Nanobody design against a ribosomal protein S18 acetylase RimI-like enzyme

Target, the RimI-like enzyme: MEYVVIEPDAVSEPNLRADLLDTWIAATDAGGSVGFTAPAPVHLVAETLDLALDRVAAGKDLLGVLHNGERYVGMGMLVSSNSPLNPHWRTVLRVMVHPKYQGGGAGRILMDGLRRSAVELGLEQLMLTVRDGNSLEQFYGKLGYRVVGTHPRAVRVAEDDYRDELMLVTDLT

Starting nanobody, numbered sequentially along the chain: QVQLVESGGGLVQAGGSLRLSCAASGFTFSRFYMYWYRQAPGKEREWVAAIGRDSSIIEYADSVKGRFTISRDNAKNTVYLQMNSLKPEDTAVYYCYVYYGTGYWGQGTQVTVSA

Predicted starting complex, target first:
């Protein structure tokens, strides 16, 4: 299991997009908090992925991926702001590992890689949000993230089913 | 060079059935999601169905759910659309589609459903 940064000029590689789309669909259908609810709306996930890859190709966002020697099996992004006041930090988004390839510390390998990439970019802080739930909060806590806020009722996962989101940050300096 | 070649279109009476095929070449077919779209005269091209790498990941537009079945045969590099209980509103050119670095379309196959 290897962490790899996808360079802007490599984003159009066809196997990359094919594997990342499959990963996002599978993570969604397994109940992951990855922007959609099961069953995954395949064509909408594809559209969202293409917009995300466009930002990577434009040099705006960094794409880190996991490769298992056969295929890409995980992704995460360091998403920049257009604000001139935020050059020192980025949001970690779209963190996922394909459910068939989870285990063996894949999530930790991905997040450690993203942290190293953030340091190489000269960033001073990373921010992410998690749906309120004790397993993800503990996971990121072990990686040095701390809760700095709660967005009550931030997501609606079903009619009359609202969840809070926790805002977590980690300092890189 | 990616090529997608649709076949199986034709004229059919309402309530009838047709099976479309799309032969694919120029890429590792089994690794890519495959799609069907259609375009009726005077309308925008609309998505119809999608199929993932294995046949357990399948999605349909609401207008065709329960009537259309997408399938694939990775050994033959072919994706299919079985269209049952056809309606005049299904009259369109049907296109096979894949995103392989950029979007690729087949030439399309005409389906005409008479009342």
């Amino acid at each position: 299991m290897e962490y790899v940064v996808i360079e802007p000029d490599a984003v159009s590689e066809p196997n990359l997009r094919a594997d990342l789309l499959d990963t996002w669909i599978a993570a969604t259908d397994a109940g992951g908090s990855v922007g959609f609810t099961a069953p995954a709306p395949v064509h909408l996930v594809a559209e969202t992925l293409d917009l995300a890859l466009d930002r990577v190709a434009a040099g705006k966002d960094l794409l880190g991926v996991l490769h298992n020697g056969e295929r890409y099996v995980g992704m995460g992004m360091l998403v920049s702001s257009n604000s001139p006041l935020n050059p020192h930090w980025r949001t970690v988004l779209r963190v996922m590992v394909h459910p068939k390839y989870q285990g063996g510390g894949a999530g930790r390998i991905l997040m450690d890689g993203l942290r190293r990439s953030a340091v190489e970019l000269g960033l001073e802080q990373l921010m992410l949000t998690v749906r309120d739930g004790n397993s993800l909060e503990q996971f990121y806590g072990k990686l040095g993230y701390r809760v700095v806020g709660t967005h009550p009722r931030a997501v609606r996962v079903a009619e009359d089913d609202y969840r809070d989101e926790l805002m977590l940050v980690t300092d890189l300096t | 060079q990616v090529q997608l070649v649709e076949s199986g279109g034709g004229l059919v009476q309402a309530g009838g059935s047709l099976r479309l095929s799309c032969a694919a070449s120029g890429f590792t077919f089994s690794r890519f999601y495959m799609y069907w779209y259609r375009q009726a005269p005077g309308k925008e091209r609309e998505w119809v169905a999608a199929i993932g790498r294995d046949s357990s990941i399948i999605e349909y537009a609401d207008s065709v759910k329960g009537r259309f079945t997408i399938s694939r045969d990775n050994a033959k590099n072919t994706v299919y659309l079985q269209m049952n209980s056809l309606k005049p509103e299904d009259t369109a050119v049907y296109y096979c589609y894949v995103y392989y670095g950029t979007g690729y379309w087949g030439q399309g196959t005409q389906v005409t459903v008479s009342a």

Nothing here rests on binding measurements; every structure and every effect is predicted.

1. Our model suggests that F32I/Y33V/A50P greatly hinders recognition of the target. In the starting design, our first reference, CDR1 residue F32 rests against target P14 and A18. Its neighbour Y33 covers target L21, D22, I25 and V42 and hydrogen-bonds to D22, while A50 in CDR2 meets V42. The mutant has no reliable bound structure. Shrinking two aromatics and inserting a proline could each be costly, so the blame cannot be assigned.

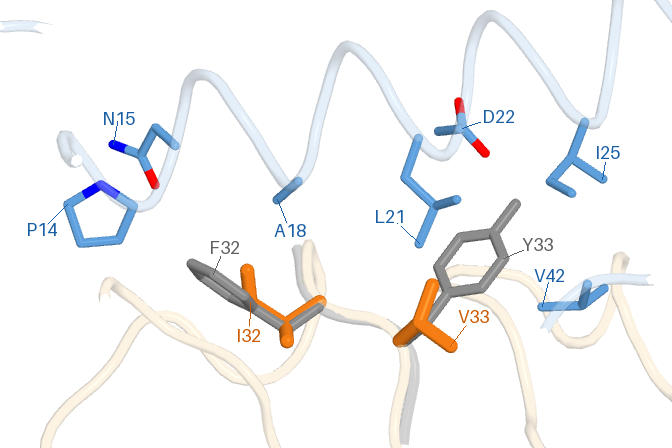
Y33V and F32I overlaid on the reference pose near target P14, A18, L21, D22, I25 and V42, with old side chains gray, new ones orange and target residues blue. Only one of the repeated predictions is pictured each time, with dashes for its possible hydrogen bonds; only those that persist from model to model count as bonds in the text.

2. Probably, R31S/R53K/Y100R leaves the binder holding the target far less tightly. R31 in CDR1 forms a salt bridge with target D19, R53 in CDR2 bridges to D19 and D22, and Y100 in CDR3 lies against target P14. Serine drops a charge, lysine offers fewer hydrogen bonds than arginine, and the third swap removes a ring. Any of these may explain why the mutant cannot be placed with confidence.

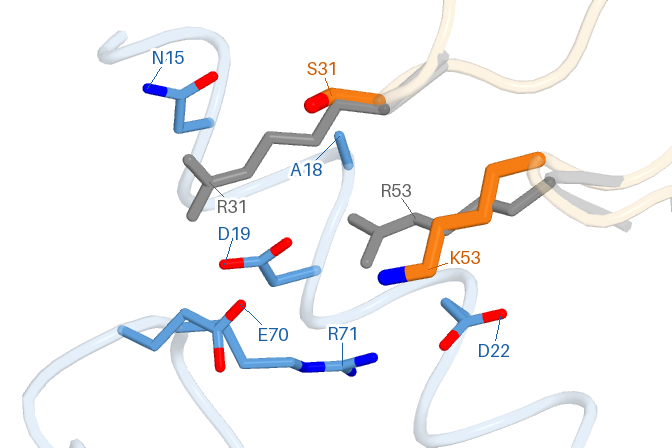
R53K and R31S overlaid on the reference pose near target N15, A18, D19, D22 and R71.

3. Carrying G101S, the predicted complex appears much less stable than the reference. This CDR3 glycine only grazes target S12 and P14, yet serine leaves no dependable binding geometry. Such faint contacts do not explain the result.

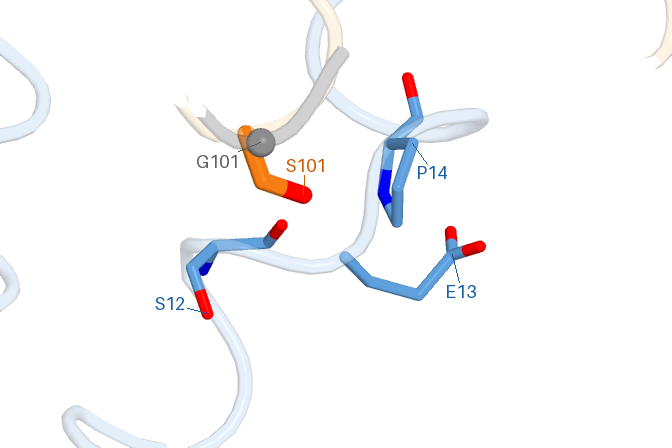
G101S overlaid on the reference pose beside target S12, E13 and P14.

4. Under F32N, the predicted affinity moves sharply downward, and the binder's placement becomes uncertain. A small polar amide replaces the ring that lies against target P14 and A18. With the rest of the starting sequence around it, that nonpolar contact seems hard to spare.

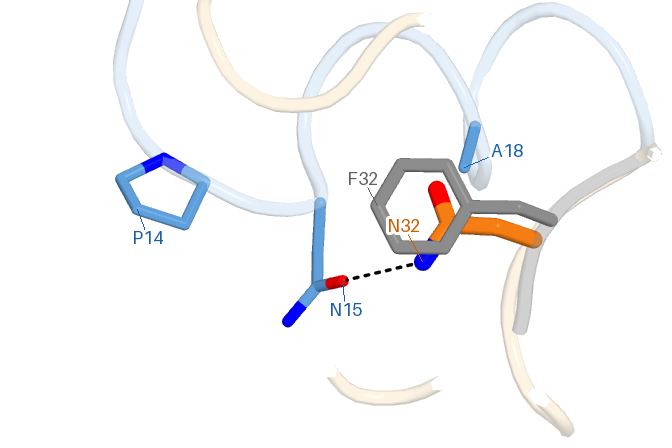
F32N beside target P14, N15 and A18.

5. The computed effect of Y100E on binding is strongly negative, with no trustworthy complex emerging. Aromatic rings stack well against proline, as Y100 may do with target P14. Glutamate offers no such face and brings a charge to a nonpolar contact.

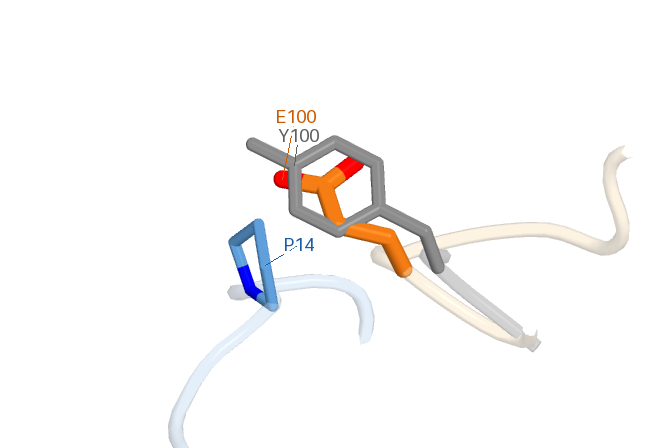
Y100E next to target P14.

6. Here is how Y100N fares: it is predicted to bind much worse, again without a settled position. Asparagine is neutral, so charge alone is unlikely to explain the previous mutant. Both lose the broad surface that meets target P14.

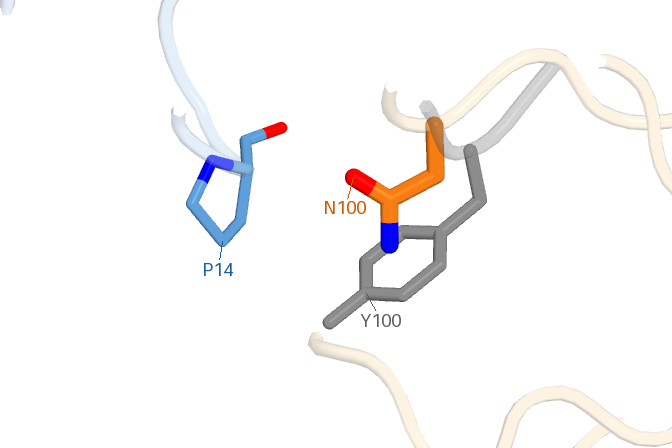
Y100N next to target P14.

7. Our model suggests that Y99Q/G101S/T102R enhances recognition of the target, and this CDR3 mutant becomes the reference. Q99 keeps the tyrosine's contact with target R17, S101 still only brushes target S12 and P14, and position 102 makes no lasting contact before or after. The contacts therefore do not explain the gain. Since G101S alone is harmful in mutant 3, its effect seems to depend on its neighbours.

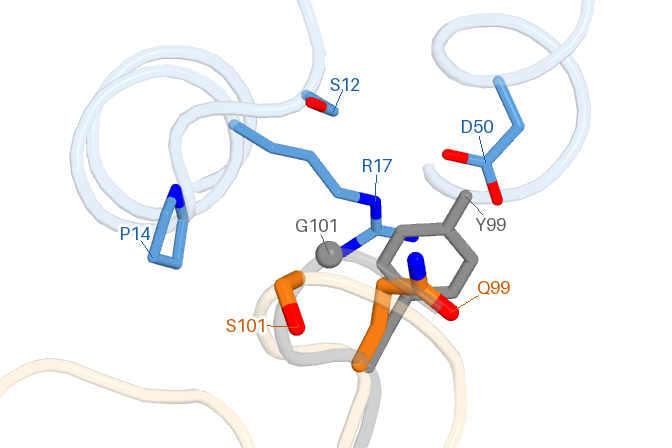
Y99Q and G101S near target S12, P14, R17 and D50.

8. Probably, Y33W/Y100R/S101R leaves the binder gripping the target much more weakly, and no credible arrangement is found. Tryptophan is bulkier than Y33 and lacks its hydroxyl, the likely partner of target D22. The two arginines remove the ring from target P14 and add positive charge near target R17. These possible costs cannot be separated.

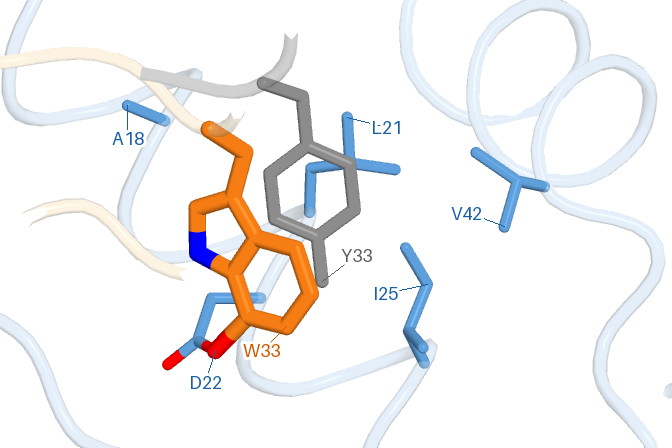
Y33W among target A18, L21, D22, I25 and V42.

9. Carrying Y33G, the modelled complex appears far less stable than the reference and has no well-defined geometry. Glycine has no side chain to cover target L21, I25 and V42 or to hydrogen-bond with D22. This single swap suggests that Y33 is an anchor, serving both a hydrophobic patch and the acid beside it.

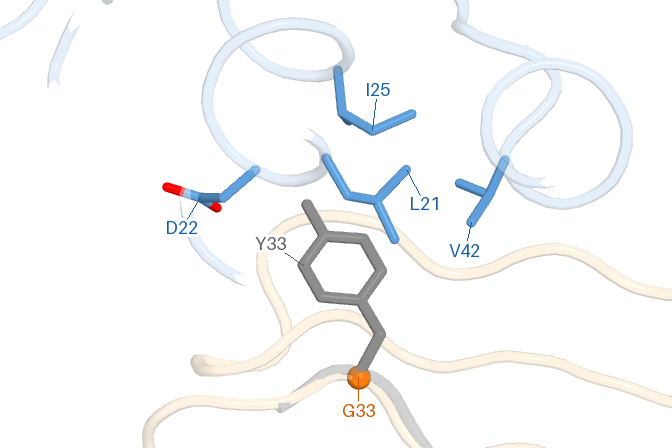
Y33G overlaid on the reference pose near target L21, D22, I25 and V42.

10. Under Y100I, the expected affinity falls steeply, and the binder finds no convincing placement. Isoleucine is hydrophobic, but branched rather than flat. Taken with glutamate and asparagine, it suggests that the contact with target P14 depends on tyrosine's shape as well as its nonpolar surface.

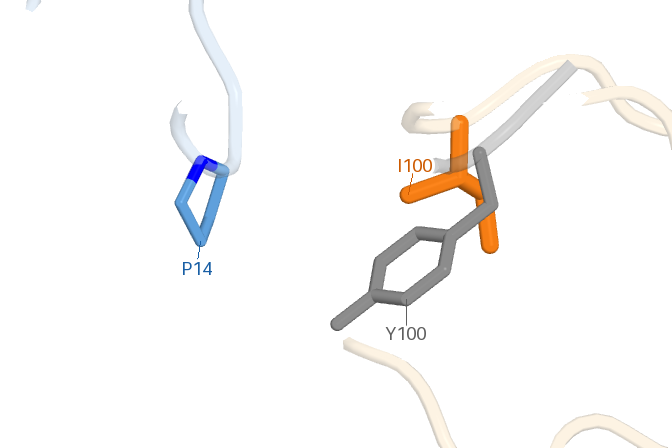
Y100I next to target P14.

11. The predicted effect of F32Y/Y35R/E59D on binding is strongly negative, leaving the bound structure unresolved. Position 32 gains a hydroxyl near target P14 and A18. Y35 in CDR1, which skims target L21, V42 and A46, becomes a charge beside nonpolar residues. E59 in CDR2 hydrogen-bonds to the backbone of target V42 and H43, which the shorter aspartate may not reach. No one swap is isolated.

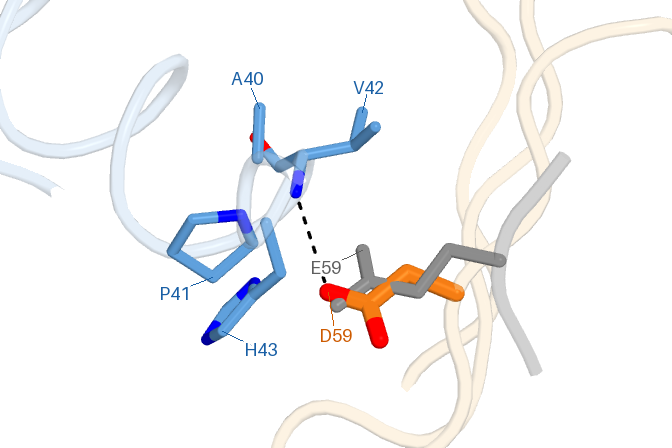
E59D beside target A40, P41, V42 and H43.

12. As for F32W, it is predicted to bind much worse, with no reliable placement. Keeping an aromatic at this position is not enough. The larger indole may fit poorly where phenylalanine meets target P14 and A18.

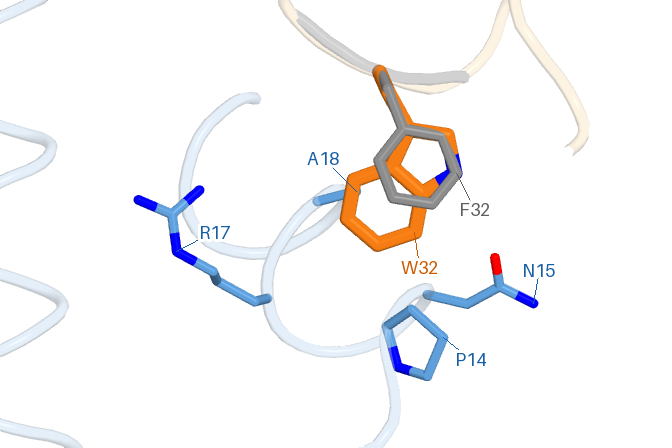
F32W overlaid on the reference pose near target P14, N15, R17 and A18.

13. Our model suggests that R31N/E59Q improves recognition of the target, making this the new reference. N31 gives up the salt bridge to target D19 and only lightly touches N15 and A18. Q59 hydrogen-bonds to the backbone of target A40 and V42, where glutamate uses V42 and H43, and loses the contact with P41. Binder Y35 now settles against target V42 and H43, while Q99 leaves target R17. Glutamine can donate hydrogen bonds as well as accept them, which may suit this stretch of backbone, but the two swaps share the credit.

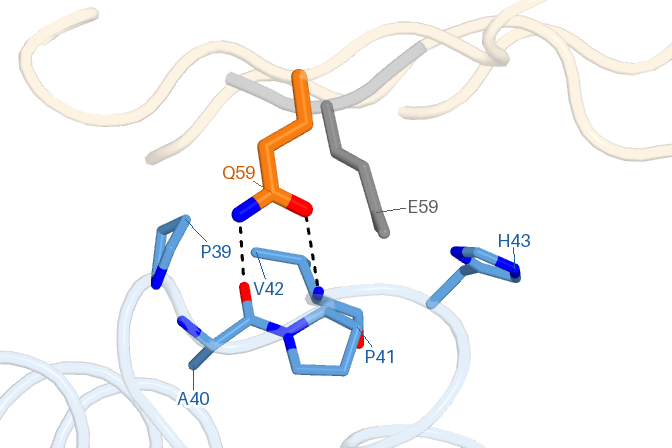
E59Q beside target P39, A40, P41, V42 and H43.

14. Probably, F32N leaves the binder holding the target more tightly, and it is carried into the reference. N32 loses target P14 and scarcely reaches A18, so the gain seems indirect. Binder N31 now hydrogen-bonds to target N15, and Q99 meets target A46 and hydrogen-bonds to its backbone. The same swap is very harmful in mutant 4. With five other residues changed since then, a smaller side chain may now let the loops seat better.

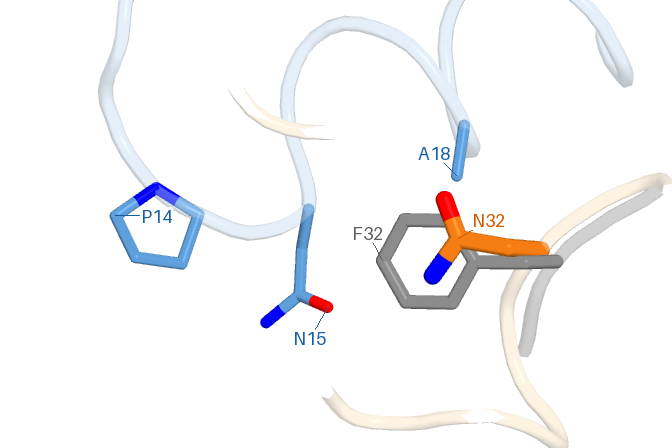
F32N near target P14, N15 and A18.

15. Carrying Y35N/R53Y/Y100F, the computed complex appears much less stable than the reference and cannot be modelled with confidence. Asparagine removes the ring lying against target V42 and H43. Tyrosine cannot replace the salt bridge from R53 to target D19, although it removes a like charge near target R71. Phenylalanine keeps a ring for target P14, and this combination cannot tell us whether the Y100 hydroxyl matters.

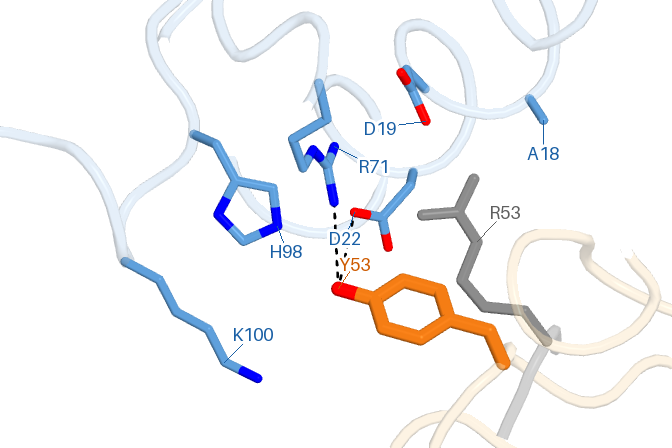
R53Y near target A18, D19, D22 and R71.

16. Under N31S/Y35H/S101P, the predicted affinity moves far downward. S31 keeps the hydrogen bond to target N15, but H35 retains only H43 and loses V42. P101 preserves the backbone hydrogen bond that S101 by now makes with target R17, yet loses its contact with S12. Binder R53 also loses its hydrogen bond to target A18 and its close fit against D22. Several small losses may add up, outweighing a gained contact between binder I57 and target I25.

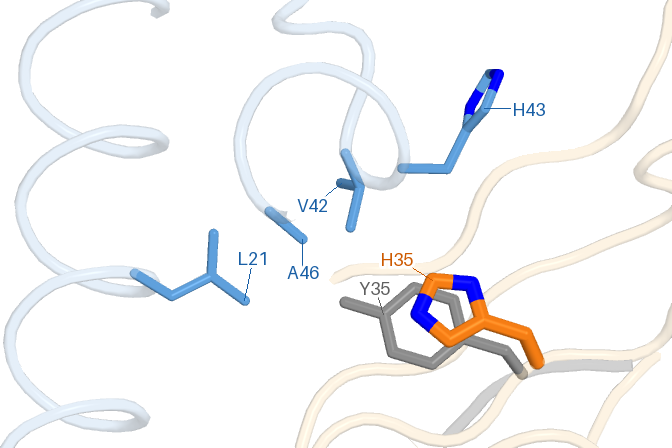
Y35H among target L21, V42, H43 and A46.

17. The modelled effect of S101G on binding is strongly negative, so serine stays. Glycine loses the backbone hydrogen bond to target R17 and only grazes S12. Farther away, binder A50 loses target V42, and R53 loosens from target A18 and D22. Serine may now steady CDR3 and with it the whole binder, although the starting sequence prefers glycine here.

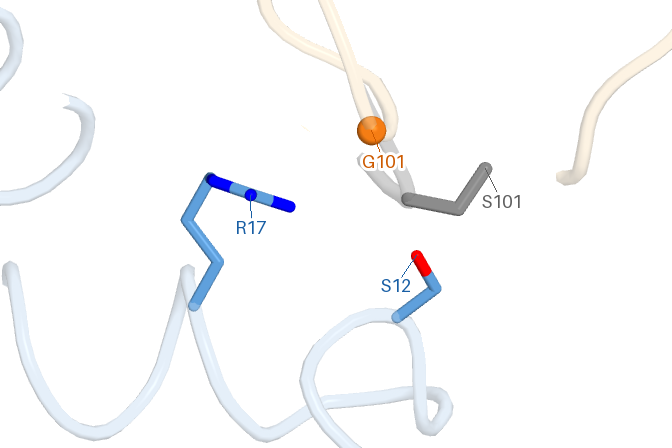
S101G beside target S12 and R17.

The best design is mutant 14, which carries R31N/F32N/E59Q/Y99Q/G101S/T102R. It is predicted to bind far better than the start, with a confidently modelled interface.

Final nanobody: QVQLVESGGGLVQAGGSLRLSCAASGFTFSNNYMYWYRQAPGKEREWVAAIGRDSSIIQYADSVKGRFTISRDNAKNTVYLQMNSLKPEDTAVYYCYVQYSRGYWGQGTQVTVSA

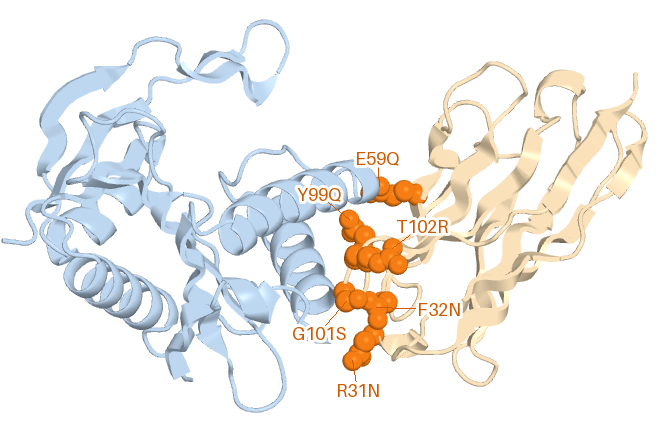
The whole final complex, with the target pale blue, the binder pale orange and side chains that differ from the start as orange spheres.

What does this target want? The predictions favor tyrosine at binder position 33, covering target L21, I25 and V42 and hydrogen-bonding to D22, and tyrosine at 100 against target P14. Single swaps support both. The final model also uses Y35, A50 and framework W47 around target V42 and H43, and R53 for a salt bridge to target D19, though none of these is tested alone.

Around that core, the predictions favor neutral polar side chains: N31 for target N15, Q59 for the backbone of target A40 and V42, Q99 for target A46 and D50, and S101 for target S12 and R17. They argue against stripping away the side chain at 33, replacing the ring at 100 with a polar or branched residue, or enlarging 32 to tryptophan. Avoid judging positions 32 and 101 in isolation, because asparagine and serine there are favored only once other swaps are present.